# Side-chain changes in a minibinder against a bacterial PadR-family regulator

The target was a bacterial transcription regulator containing a PadR N-terminal domain. The site lay mainly along one of its helices, with a separate basic patch farther along the chain. The binder was a 69-residue design with two helices. Structures and outcomes were computed rather than measured, so every statement about binding is a prediction.

Target sequence: MSPMVKLPLATEHALLGCLWDRPMHAYEMHRTMMEARALGLVWRLKQAQLYALLARLEDAGYIASTTETQGTRPPRKILHLTESGRQAYQTWLHSPVEHARDFRIEFLAKLFFAQQHDPNTVAALVDTQRQACEAWLVDLRARIQHLAETQPFERLVQEFRVGQIEAILRWLDTCALTLAPGEPA

Starting binder: HNISEEIEEVEIIMDILFRIKQILEALGASSENKRIISRIERIQKKLMDILLELQAALAAEEEAEEGGQ

The predicted pose of the binder on its target:
């Protein structure tokens, strides 16, 4: 089976993140993910979908399972990350999202997991994301500078997008101040 | 028919099959139950592939309407 070159959905990386600290049963994963204080605030995943996604990750080699017997009860599968799964998760966690629309779910998932590691991980994620957003602003402002005086509607559209990215940047500062306040170097 | 409605239909079918699988697991380890469970699992993998394709199609449709970033 060929390993996945890249994971297509933020949900698959979030599942890898759930297994970072310890192996766990699939039913425990679902319960933990859907808690109101956790990923349930960001994203809802039905149990059938979870089990199907876990099967995909196992087929791809990112997770593995062992079967645990429980006396007279049905056996349970314990899931854990493979080395490939750990690498995919770390690459994802330390990468910026590519579009402003990805902040609703994917960036929030990254932020949720970064805060569970430590404040330095939050600070690095925020800094990396700031750099991407600044590059987006450079491109947009250059487009605005090239607009003719006869293109006022297009200018308004681009200025709206600049405003969205500027708001994201202010919110990123809040994320760092809230979750990574004054960390040591 | 739109992509969002197709997604909902696939999700419902996945939920029903998952419930049937749970019932069969609770009924015990007969060889027939194990065969049926295995068939359900294969169908669930195919449904997940379809769901991911539909979600990608919906995202592409929304991106074309929004013009990117």
């Amino acid at each position: 089976m060929s390993p996945m070159v890249k994971l297509p959905l933020a949900t698959e990386h979030a599942l890898l993140g759930c297994l970072w600290d310890r192996p766990m049963h699939a039913y425990e994963m679902h319960r933990t993910m859907m808690e109101a204080r956790a990923l349930g605030l960001v994203w809802r995943l039905k149990q059938a979908q979870l089990y199907a996604l876990l099967a995909r990750l196992e087929d791809a080699g990112y997770i593995a399972s062992t079967t645990e017997t429980q006396g007279t009860r049905p056996p349970r599968k314990i899931l854990h990350l493979t080395e490939s799964g750990r690498q995919a998760y770390q690459t994802w966690l330390h990468s910026p999202v590519e579009h402003a629309r990805d902040f609703r779910i994917e960036f929030l998932a990254k932020l949720f997991f970064a805060q569970q590691h430590d404040p330095n991980t939050v600070a690095a994620l925020v800094d990396t994301q700031r750099q991407a957003c600044e590059a987006w602003l450079v491109d947009l402002r250059a487009r605005i500078q090239h607009l003719a005086e006869t293109q006022p509607f297009e200018r308004l559209v681009q200025e709206f997008r600049v405003g969205q990215i500027e708001a994201i940047l202010r919110w990123l500062d809040t994320c760092a101040l809230t979750l990574a306040p004054g960390e040591p170097a | 028919h739109n992509i969002s409605e197709e997604i909902e239909e696939v999700e419902i079918i996945m939920d029903i099959l998952f419930r049937i699988k749970q019932i069969l697991e609770a009924l015990g380890a007969s060889s027939e139950n194990k065969r049926i469970i295995s068939r359900i699992e294969r169908i669930q993998k195919k449904l997940m592939d379809i769901l991911l394709e539909l979600q990608a199609a919906l995202a592409a449709e929304e991106e074309a309407e929004e013009g990117g970033q």

Each round altered the parent, meaning the best design up to that point, and was compared with it.

## The binder tail and central contacts

In round 1, modeling suggested that the binder retained its affinity upon G68A. Neither glycine nor alanine at this tail position made lasting contact with the target, and the parent was kept.

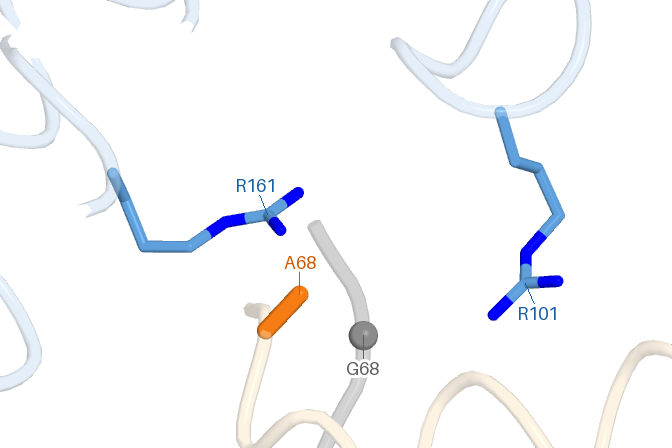
G68A is shown with target Arg101 and Arg161, with the old side chain gray, the new one orange and target residues blue, as in all close-ups. In every panel, a dashed line is a polar contact in that particular model; the description keeps to bonds found in a majority of the models.

Benchmarked against the parent in round 2, E11K+L51M+L52I+E66Q ranked far lower for predicted binding and was dropped. In the parent, Glu11 hydrogen-bonded to target Gln49, Leu51 rested against that same residue, and Leu52 lay on target Leu9 and Arg56. Reversing a charge and reshaping the leucines may have disturbed this region, but the variant could not be placed reliably and no single change could be blamed.

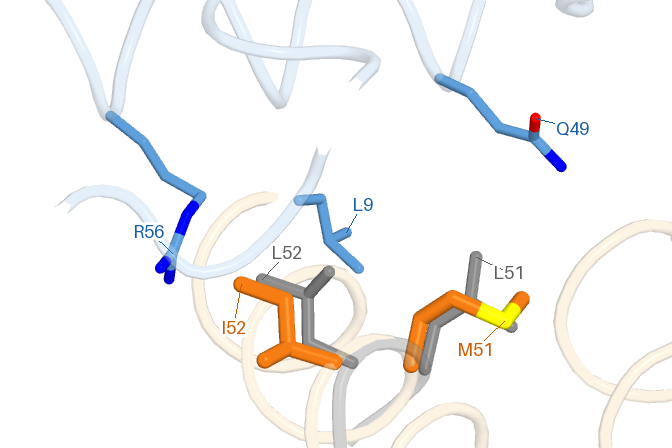
L52I and L51M are overlaid on the parent's pose, with target Leu9, Gln49 and Arg56.

## Acidic residues at the ends of the interface

Introduced in round 3, E63D produced a predicted gain in binding and gave a new parent. Near the end of binder helix 2, Glu63 had both leaned on target Arg101 and formed a salt bridge with it. Aspartate kept only the salt bridge, while binder Lys45 gained contact with target Ala55. The shorter acid may have let the helix sit more favorably.

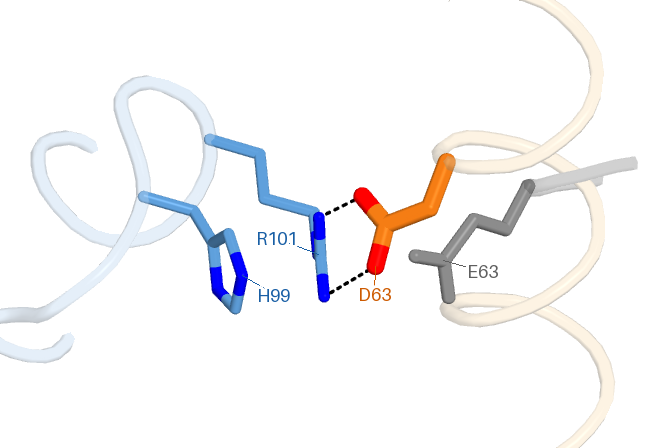
E63D is shown with target His99 and Arg101.

Scoring E62D in round 4 suggested essentially unchanged binding, and the parent stood. The same shortening, one position earlier, removed the salt bridge from binder Glu62 to target Arg101. That pairing appeared dispensable, perhaps because Asp63 already engaged the arginine.

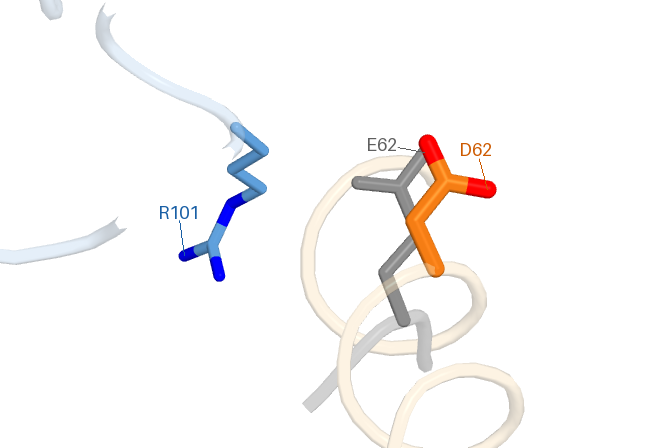
E62D is shown with target Arg101.

In round 5, modeled affinity stayed about level upon E11A, which was not adopted. Alanine on helix 1 lost the hydrogen bond to target Gln49 and only grazed it, while binder Met48 gained contact with that glutamine. The hydrogen bond evidently added little, or the new packing made up for it.

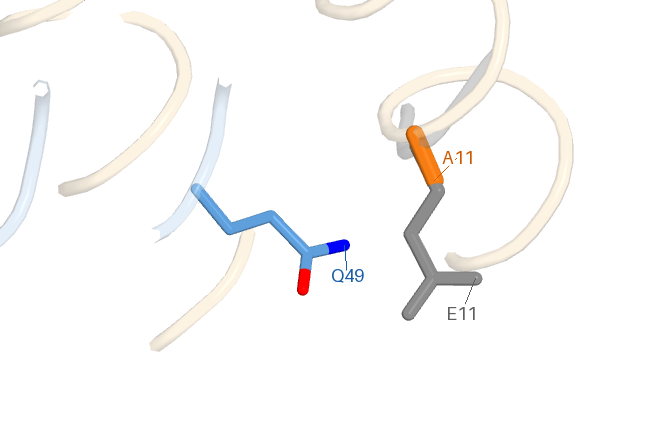
E11A is shown with target Gln49.

## Helix 2 along the target helix

Against the parent, D15E+M48G+E53D+E62D ranked much lower for predicted binding in round 6 and was discarded. No dependable pose emerged. Binder Met48 had covered target Ala52, Leu53 and Arg56, and glycine both removes that side chain and destabilizes helices. This was a plausible cause, though D15E also altered a salt-bridge partner of target Lys46.

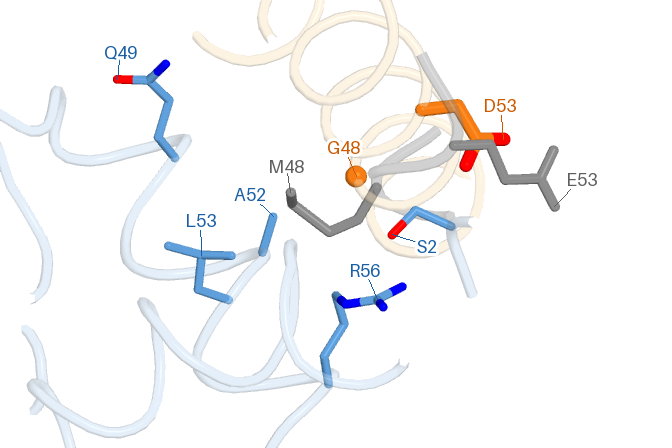
M48G and E53D are shown with target Ser2, Gln49, Ala52, Leu53 and Arg56.

In round 7, E41R+K45I+A60I+E66L brought a predicted gain and became the parent. Binder Glu41 had made no sustained contact, whereas Arg41 formed salt bridges with target Glu58 and Asp59, lay against target Ala55 and hydrogen-bonded to its backbone. Ile45 gave up the lysine's bridge to target Asp59 and packed on target Ala55 and Arg56. Ile60 and Leu66 only brushed target Arg101 and Phe160, respectively, and the backbone hydrogen bond from position 66 to target Arg161 was lost.

The pose also shifted, bringing binder Met14 and Met48 against target Gln49 and loosening binder Leu52 from target Arg56. A positive charge facing the acidic patch, with a nonpolar neighbor on the alanine, was a reasonable explanation, but no change was tested alone.

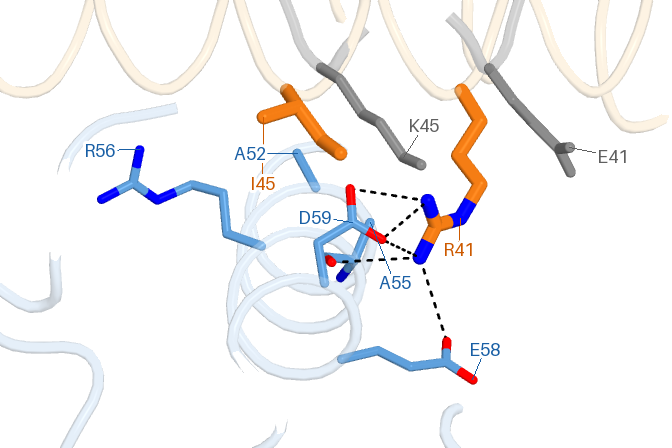
K45I and E41R are shown with target Ala52, Ala55, Arg56, Glu58 and Asp59.

Scoring R41K+D49E+Q55I+A59F in round 8 suggested far poorer binding, and the variant, which had no reliable pose, was rejected. Lysine offers fewer hydrogen-bonding options than binder Arg41, and D49E lengthened the acid paired with target Arg56. Binder Ala59 had sat against target Leu9, where phenylalanine may have been too large. These possibilities could not be separated.

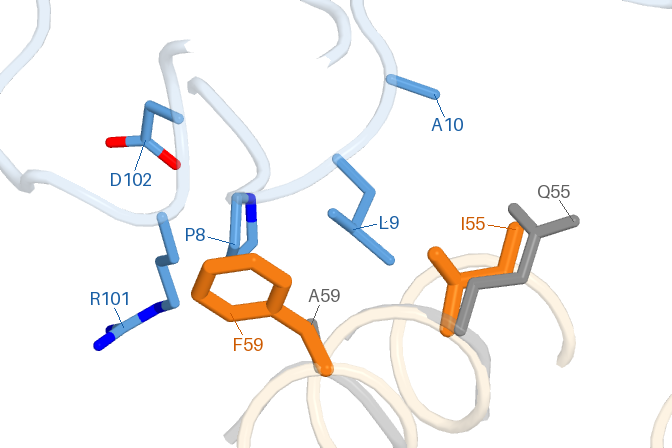
A59F and Q55I are overlaid on the parent's pose, with target Pro8, Leu9, Ala10, Arg101 and Asp102.

Modeling in round 9 suggested that affinity was retained upon Q44L+M48Y+D63Q+G67V, so the parent remained. Binder Leu44, Lys21 and Arg41 gained packing on target Tyr51, and Val67 met target Phe160. However, Tyr48 kept target Ala52 and Leu53 without the methionine's contacts to Gln49 and Arg56, and neutral Gln63 lost the salt bridge to target Arg101. Gains and losses may have canceled.

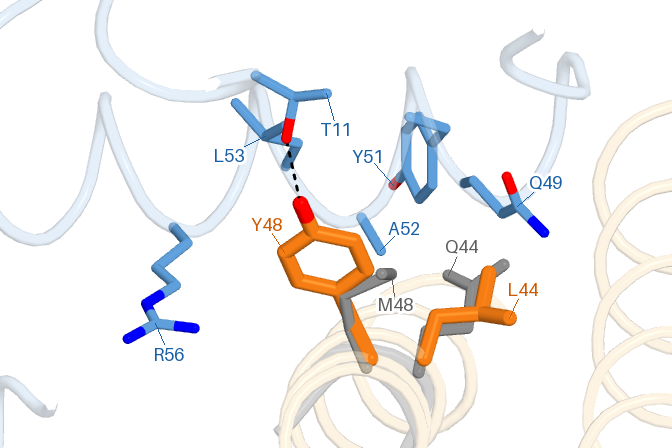
M48Y and Q44L are shown with target Thr11, Gln49, Tyr51, Ala52, Leu53 and Arg56.

Compared with the parent in round 10, L52S ranked far lower for predicted binding and was set aside. Binder Leu52 had only light contact with target Ala10, Leu53 and Arg56. Serine reached target Leu9, but the pose moved and binder Met48 lost target Arg56. The leucine's sparse contacts did not explain so large a drop, although its nonpolar bulk may have helped seat the helix.

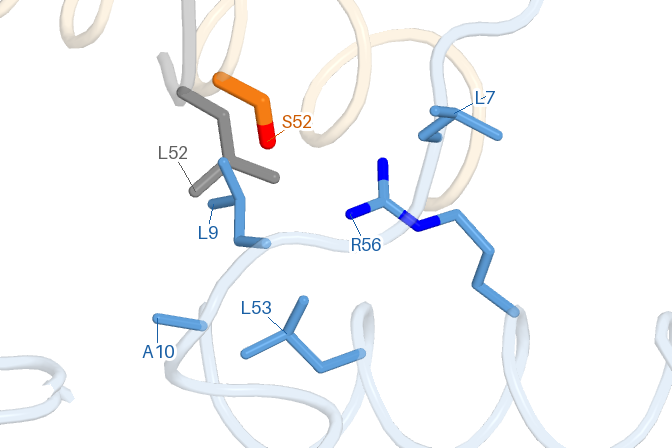
L52S is shown with target Leu7, Leu9, Ala10, Leu53 and Arg56.

Introduced in round 11, I13E+R41H+M48Q+A57Q caused a large predicted loss and was not kept. The model found no convincing pose. Binder positions 13 and 57 had been clear of the target. Histidine is shorter than Arg41 and mostly uncharged, while glutamine put a polar amide where Met48 had met target Ala52 and Leu53. Either could have contributed, as could an effect on the binder's fold.

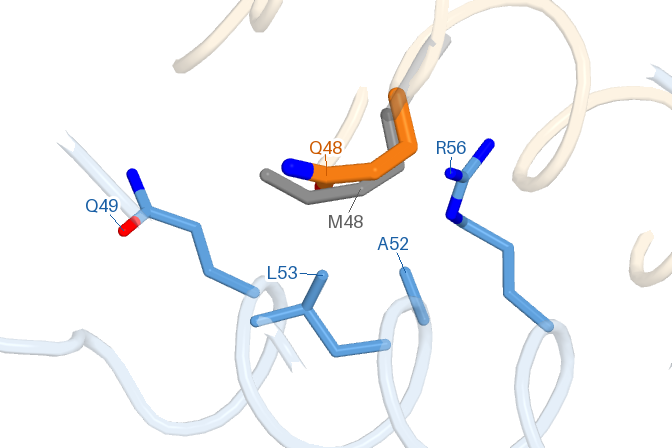
M48Q is overlaid on the parent's pose, with target Gln49, Ala52, Leu53 and Arg56.

## Helix 1 and the interface margins

Scoring M14F in round 12 suggested much poorer binding, leaving the parent in place. Binder Met14 had fitted against target Ala48 and Gln49, and the variant had no well-defined pose. This single change implied that a rigid ring could not fit where the flexible methionine did.

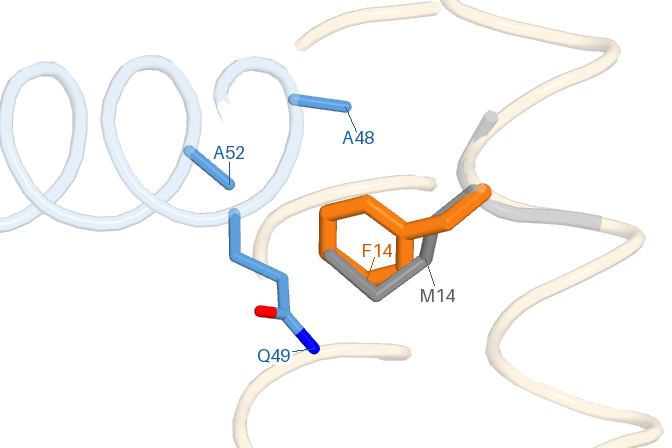
M14F is shown with target Ala48, Gln49 and Ala52.

In round 13, modeled affinity was about the same upon Q69E, which was not carried forward. The binder's last residue went from grazing target Arg161 to forming a salt bridge with target Arg101. An exposed charge pair on a probably mobile tail appeared to be worth little.

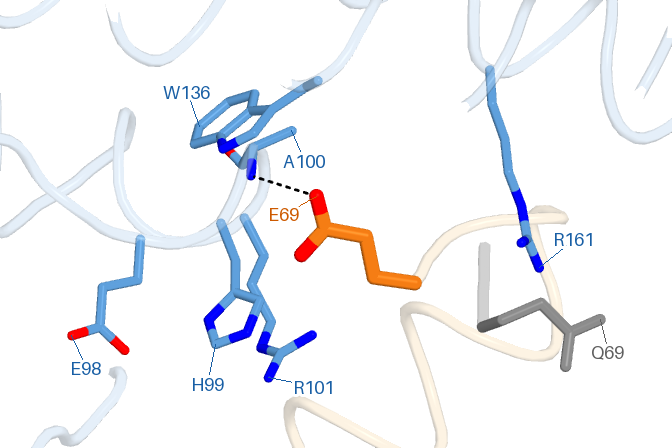
Q69E is shown with target Glu98, His99, Ala100, Arg101, Trp136 and Arg161.

Benchmarked in round 14, Q44L ranked higher for predicted binding and became the parent. Binder Gln44 had only skimmed target Ala52. Leucine packed on target Tyr51, as binder Lys21 and Arg41 now did too, probably giving the aromatic ring a better nonpolar cover. The same contacts had appeared in round 9, suggesting that the other changes there had together offset the benefit.

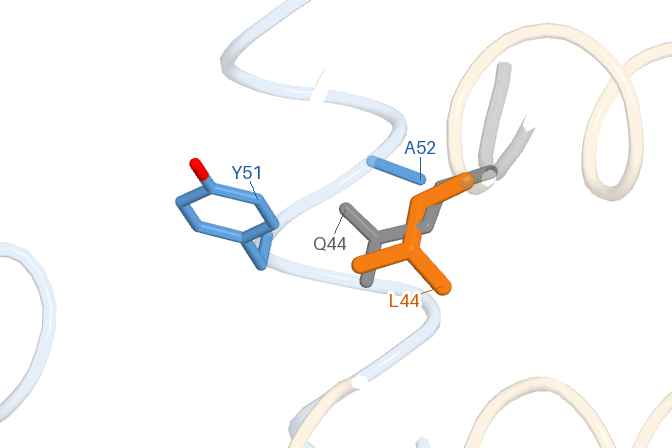
Q44L is shown with target Tyr51 and Ala52.

In round 15, R19N+L44I+M48E+E62K produced a large predicted loss and was discarded. Its placement on the target was uncertain. Binder Arg19 and Glu62 had no persistent target contact in this parent. M48E put a charge where methionine had covered target Ala52 and Leu53, a likely penalty, while the differently branched Ile44 may have fitted target Tyr51 less well.

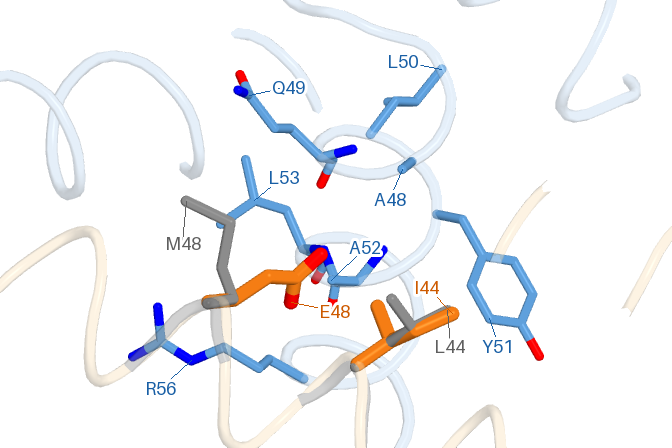
M48E and L44I are overlaid on the parent's pose, with target Ala48, Gln49, Leu50, Tyr51, Ala52, Leu53 and Arg56.

Scoring A29P in round 16 suggested unchanged binding, and the parent was retained. The position lay in the loop between the binder's helices, and neither residue engaged the target.

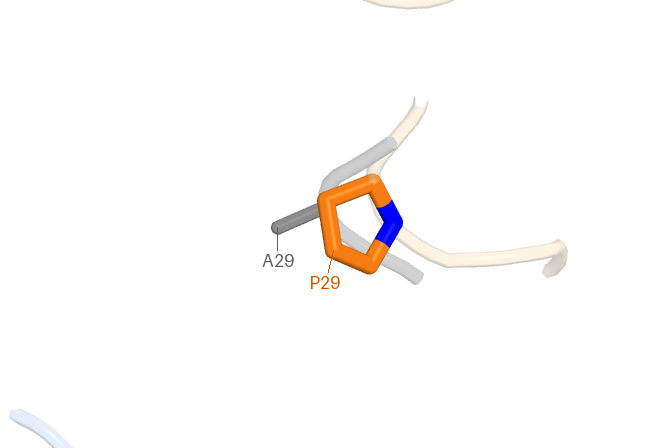
A29P is shown, with no target residue close enough to be drawn.

## The resulting interface

The best design came from round 14 and carried E41R+Q44L+K45I+A60I+E63D+E66L. Its predicted binding was far better than that of the starting binder, and its interface was modeled with confidence.

Final binder: HNISEEIEEVEIIMDILFRIKQILEALGASSENKRIISRIRRILIKLMDILLELQAALAIEEDAELGGQ

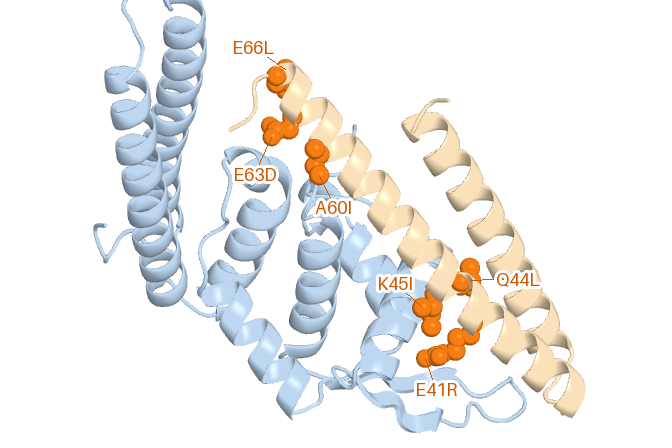
The final complex is shown with the target pale blue, the binder pale orange and side chains that differ from the start as orange spheres.

## What the predictions favor

The predictions favored a nonpolar face along the target helix from Gln47 to Arg56. On the binder, this meant flexible Met14 on target Ala48 and Gln49, Leu44 beside Phe18 on target Tyr51, Ile45 on target Ala55, and Met48 over target Ala52 and Leu53, with Leu52 alongside.

Complementary charges bordered that face. Binder Arg41 met target Glu58 and Asp59, Asp49 met target Arg56, and Asp15 met target Lys46, although none was tested alone. Opposite target Arg101, aspartate was preferred to glutamate at binder position 63. The hydrogen bond from binder Glu11 and salt bridges from positions 62 and 69 mattered little.

The clearest changes to avoid were phenylalanine at binder position 14 and serine at 52. Glycine, glutamine or glutamate at 48, and lysine or histidine at 41, also warranted caution, though each appeared only alongside other changes in variants with much poorer predicted binding.